# Side-chain replacements in a minibinder against a YciI family protein

A tyrosine next to an isoleucine is the landmark of this site on a YciI family protein from Bacillaceae. The pair lies on a largely helical surface that mixes nonpolar side chains with glutamates and glutamines. The structures and binding outcomes here are all predictions, with no experimental measurements behind them.

Target sequence: MAYFAAILEMKQKELNDLYRPQHLEFLKQLEKEGKVYKKGPFLDGSGGLVIYIADNYDEAKLLAEQDPYIIYGVRSLDLRQWGIV

Starting binder, 94 residues: DDEEKIKEIEEEFLELVKELAEEDFPDLEKAKDKKELRRVVREYLREMRKIHKEFQRKLKALDSSRARKALAKMADVFGGLHLGVLKLYRARLR

The binder met the target through its second and third helices. Each mutant was made from the best binder so far, the current lead, and compared with it.

## 1. Leu71Ile

Predicted binding after Leu71Ile was far weaker. Binder Leu71, on helix 3, had rested against target Leu18, whereas the mutant could not be placed reliably on the target. Isoleucine is equally greasy but branches next to the backbone, so poorer fit or helix stability may have been responsible.

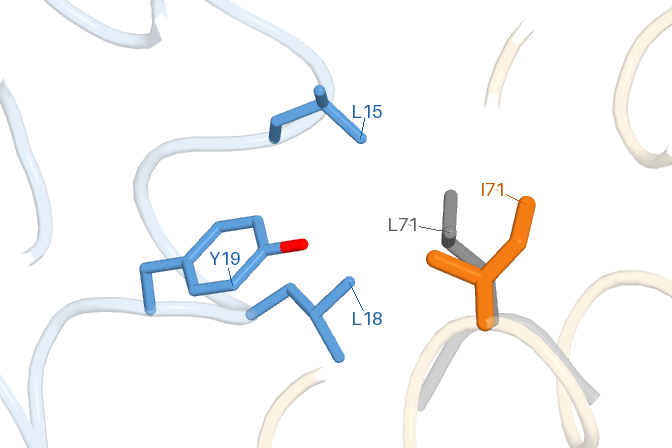
Leu71Ile, with the old side chain in gray, the new one in orange, and target Leu15, Leu18 and Tyr19 in blue. Dashes in these pictures mark polar contacts in a single prediction; some don't hold up in repeat predictions, and the text doesn't count them.

## 2. Leu45Lys

With Leu45Lys, the binder was predicted to hold the target much less tightly. Leu45, on helix 2, had nestled against target Glu65, Gln66 and Ile71, and no convincing bound arrangement emerged with lysine. Partly burying a charge probably cost more than the nearby glutamate could repay.

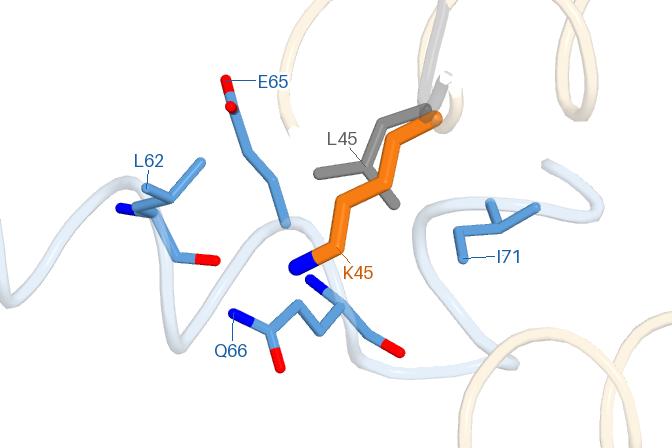
Leu45Lys laid onto the earlier design's pose, with target Leu62, Glu65, Gln66 and Ile71.

## 3. Arg42Lys

After Arg42Lys, the binder showed a loss in computed affinity relative to the current lead. Arg42, on helix 2, had only grazed target Asp58 and Leu62. Lysine grazed Leu62 alone, and binder Arg90 lost its hydrogen bond to target Gln29. Since the charge was unchanged, arginine's reach or broad tip may have mattered.

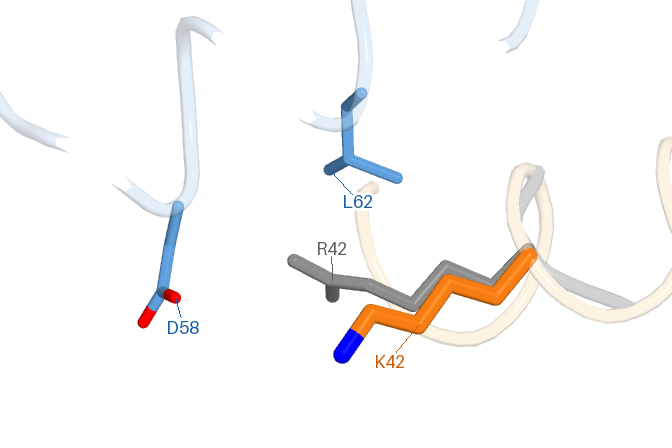
Arg42Lys beside target Asp58 and Leu62.

## 4. Arg42Asn

Modelled binding after Arg42Asn was far weaker. Arginine's light contact with target Asp58 and Leu62 gave way to a complex too uncertain to interpret. Asparagine is short and neutral, so this result and the lysine mutant together suggest that both length and charge counted.

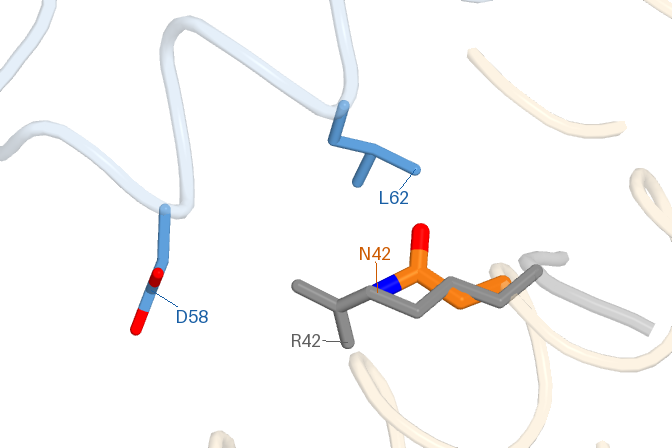
Arg42Asn beside target Asp58 and Leu62.

## 5. Gln56Ile + Gly79Leu

With Gln56Ile + Gly79Leu, the binder was expected to bind less tightly. On helix 2, Gln56 had hydrogen-bonded to target Tyr19 and the backbone of Tyr72, while isoleucine simply leaned on those tyrosines. On helix 3, Gly79 had skimmed target Gln22 and Tyr72, while leucine pressed against Gln22 and Glu25.

Target Gln22 also switched its hydrogen bond from the backbone of binder Ala75 to binder Asp76. Lost polar bonds or crowding could explain the result, but neither replacement was tested alone.

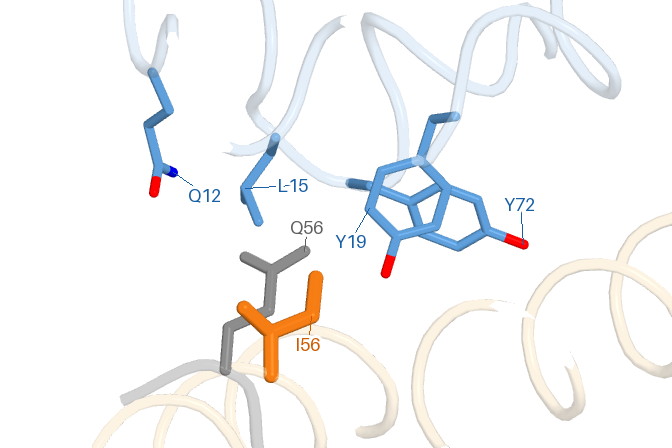
Gln56Ile with target Gln12, Leu15, Tyr19 and Tyr72.

## 6. Phe25Leu

Phe25Leu brought a gain in predicted affinity, and this mutant became the current lead. Neither side chain at this helix 1 position made lasting contact with the target, so the interface did not explain the gain. A change in the binder's internal packing is one possibility.

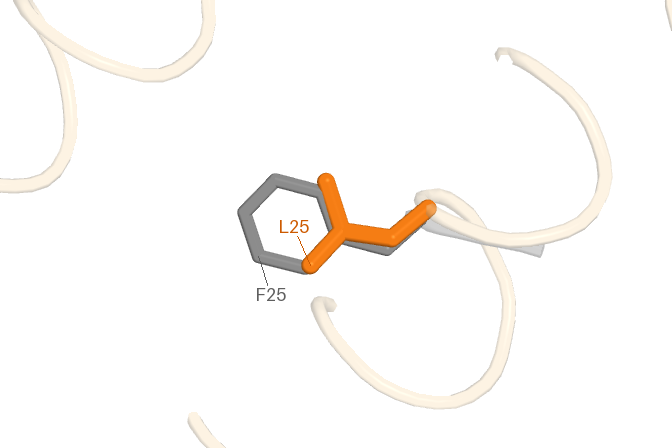
Phe25Leu, with no target residue near enough to draw.

## 7. Lys87Phe

Computed binding after Lys87Phe was weaker. Lys87, on helix 3, had brushed target Gln29 and Glu33, and phenylalanine found no stable partner. Binder His82 gained a hydrogen bond to the backbone of target Gln66, while binder Leu83 left target Pro68. A positive charge may suit this acidic surface better than an unpartnered ring.

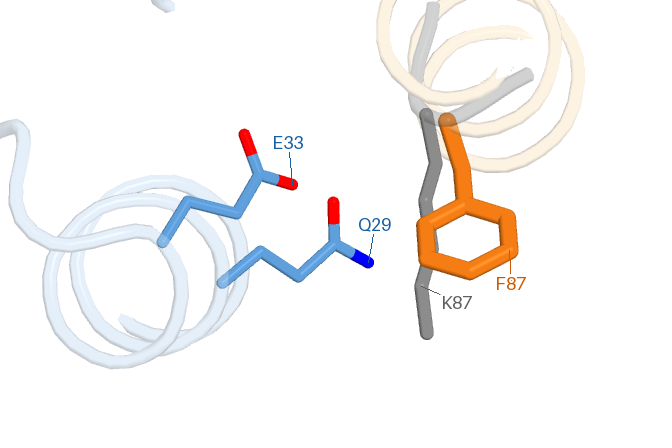
Lys87Phe near target Gln29 and Glu33.

## 8. Leu86Trp

With Leu86Trp, the modelled binder held the target less tightly. Leu86, on helix 3, had lain against target Gln66, and tryptophan also reached Phe26, Gln29, Leu30 and Leu63. However, binder Leu83 came away from target Gln22, Glu25 and Phe26. The bulky ring seems to have made its contacts at a neighbor's expense.

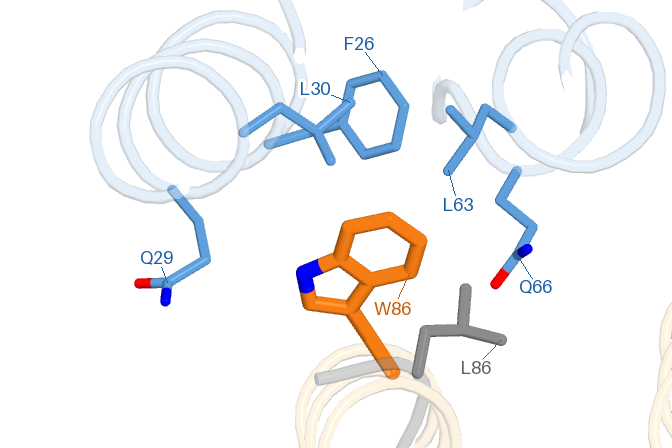
Leu86Trp among target Phe26, Gln29, Leu30, Leu63 and Gln66.

## 9. Leu45Val

After Leu45Val, the binder showed a large loss in predicted affinity. Valine scarcely reached target Glu65, Gln66 and Ile71, where leucine had sat snugly, and binder Leu86 lost its contact with Gln66. New contacts elsewhere did not compensate. Taken with the lysine mutant, this suggests that position 45 needed length as well as nonpolar character.

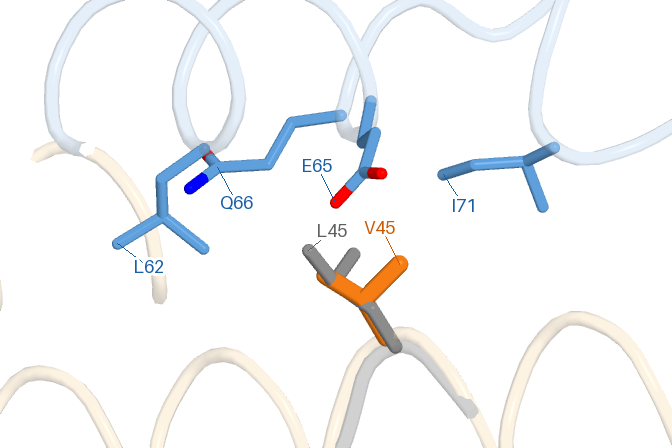
Leu45Val facing target Leu62, Glu65, Gln66 and Ile71.

## 10. Leu83Ala

Predicted binding after Leu83Ala was stronger, and the replacement joined Phe25Leu in the current lead. Leu83, on helix 3, had touched target Gln22, Glu25, Phe26 and Pro68, none of which alanine held.

Meanwhile, binder Leu86 reached target Phe26, and binder His82 hydrogen-bonded to the backbone of target Gln66. The helix may have settled differently, but that bond also appeared in less favorable mutants and other contacts were lost, so the explanation is incomplete.

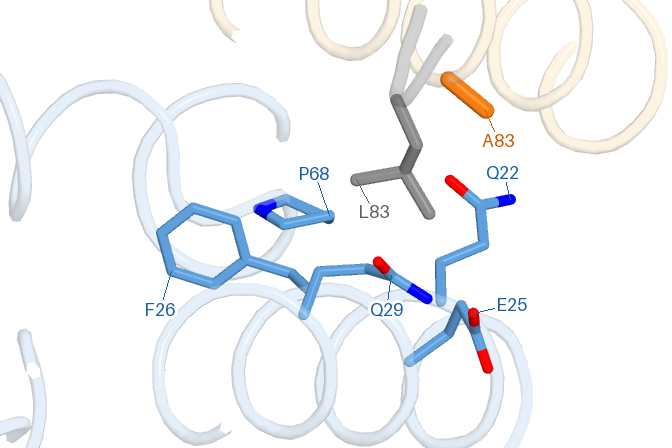
Leu83Ala with target Gln22, Glu25, Phe26, Gln29 and Pro68.

## 11. Phe78Leu

With Phe78Leu, the binder was predicted to bind more tightly, and the replacement was carried forward. Both side chains at this helix 3 position lay against target Tyr72. With leucine there, binder Met48 also reached Tyr72, binder His52 met target Leu15, and binder His82 met target Pro68.

The smaller side chain plausibly let its neighbors close in. That apparently outweighed the losses, which included binder Gln56's hydrogen bond to the Tyr72 backbone.

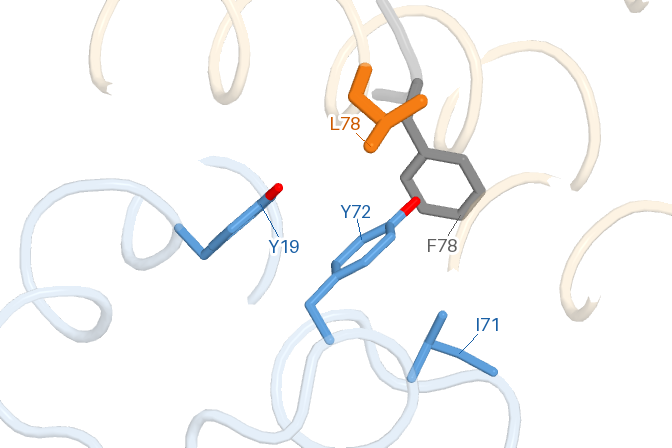
Phe78Leu beside target Tyr19, Ile71 and Tyr72.

## 12. Leu86Trp

Leu86Trp, now made in the updated lead, caused a large drop in computed affinity. Tryptophan kept leucine's contacts with target Phe26 and Gln66 and added Leu30 and Leu63. Binder Arg38 and Arg42 also formed salt bridges to target Asp58.

Yet binder His52 left target Leu15, and binder His82 lost both its contact with target Pro68 and its hydrogen bond to Tyr72. In both backgrounds, the extra bulk appeared to disturb packing elsewhere.

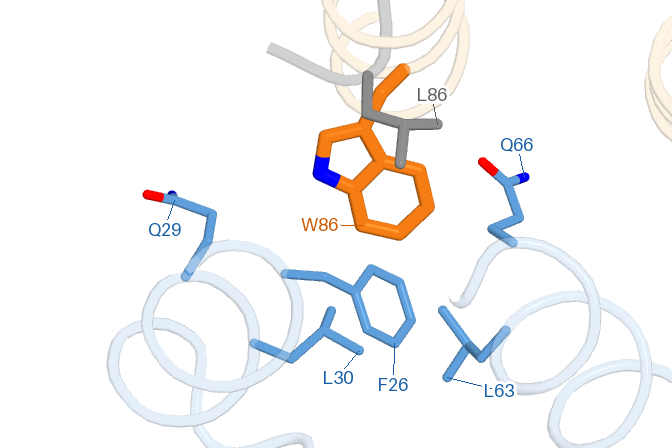
Leu86Trp with target Phe26, Gln29, Leu30, Leu63 and Gln66.

## 13. Asp76His + Ala83Leu

Modelled binding after Asp76His + Ala83Leu was stronger, and both helix 3 replacements entered the current lead. His76, like the aspartate, only grazed target Gln22. The restored Leu83 settled against target Gln22, Glu25 and Phe26, which alanine had not engaged.

Removing a negative charge near an acidic target may have helped, as may the recovered packing. Neither replacement can take the credit alone, particularly since alanine had been favored at position 83 in an earlier background.

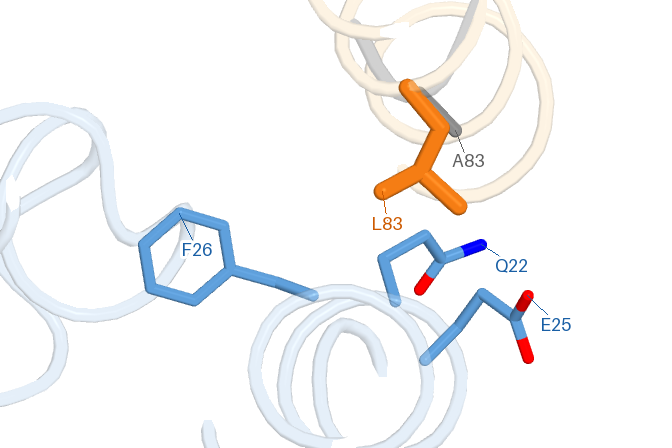
Ala83Leu facing target Gln22, Glu25 and Phe26.

## 14. Lys87Phe

With Lys87Phe in this background, the binder was expected to bind far less tightly. Neither side chain engaged the target consistently. Despite some new contacts elsewhere, binder His52 lost target Leu15, and binder His82 lost its packing and hydrogen bond with target Tyr72. The effect was presumably indirect, perhaps again involving the lost charge.

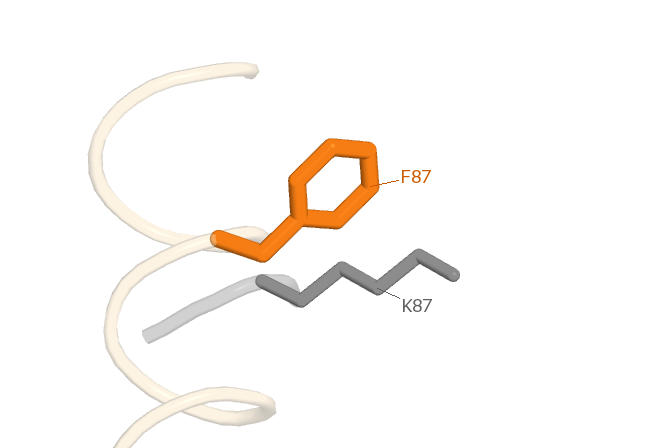
Lys87Phe, with no target residue within drawing range.

## 15. Arg49Lys

After Arg49Lys, predicted affinity was about level with the current lead, which stayed unchanged. Both side chains lay against target Ile71 from helix 2, and binder Arg90 picked up target Leu30. The Ile71 contact probably relies on the hydrocarbon stem that arginine and lysine share.

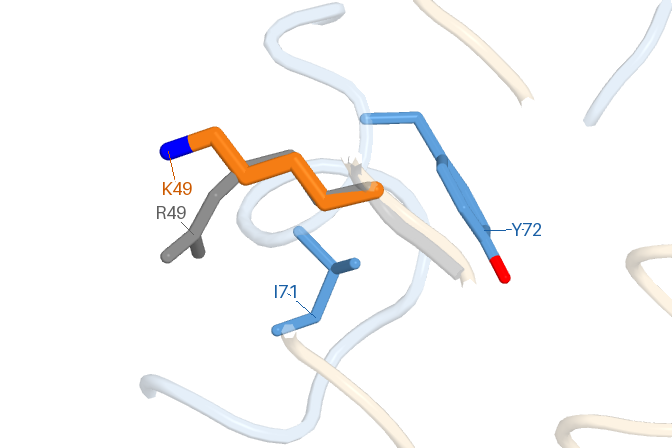
Arg49Lys beside target Ile71 and Tyr72.

## 16. Arg94Gln

Computed binding after Arg94Gln was about the same, and the replacement was not kept. Arg94, at the binder's C-terminus, had formed a salt bridge with target Glu33, whereas glutamine made no persistent contact. An exposed ion pair on a mobile tail was likely worth little.

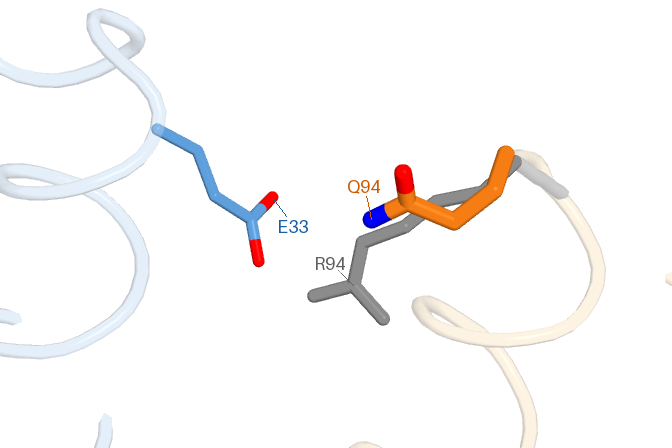
Arg94Gln near target Glu33.

## What this target wants from a binder

The best design was mutant 13, which differed from the start by Phe25Leu + Asp76His + Phe78Leu. Its predicted binding was far better than the starting binder's, and its interface was modelled with confidence.

Final sequence: DDEEKIKEIEEEFLELVKELAEEDLPDLEKAKDKKELRRVVREYLREMRKIHKEFQRKLKALDSSRARKALAKMAHVLGGLHLGVLKLYRARLR

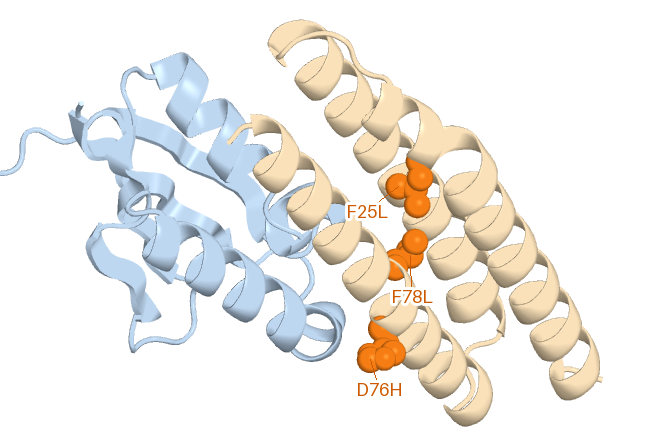
The final complex, with the target in pale blue, the binder in pale orange, and side chains that differ from the start as orange spheres.

The predictions favor a close fit around target Ile71 and Tyr72, supplied by binder Leu45, Met48, Leu78, His82 and the stem of an arginine or lysine at 49. Leucine was preferred at 45 and 78, at 71 against target Leu18, and at 86 against target Phe26 and Gln66. Leucine also did better than phenylalanine at 25, away from the interface, while both alanine and leucine at 83 featured in improved designs.

Polar contacts complete the favored model. Binder His52 hydrogen-bonds to target Tyr19, Gln56 to target Gln12, and His82 to target Tyr72 and the Gln66 backbone. Binder Arg38, Lys60 and Arg90 pair with target Glu59, Glu14 and Glu33, respectively, although none of these positions was tested alone.

The predictions also favor keeping binder Arg42 and Lys87 despite their scant direct contact. They argue against lysine or valine at 45, isoleucine at 71, and tryptophan at 86, where touching more of the target came with a poorer fit elsewhere.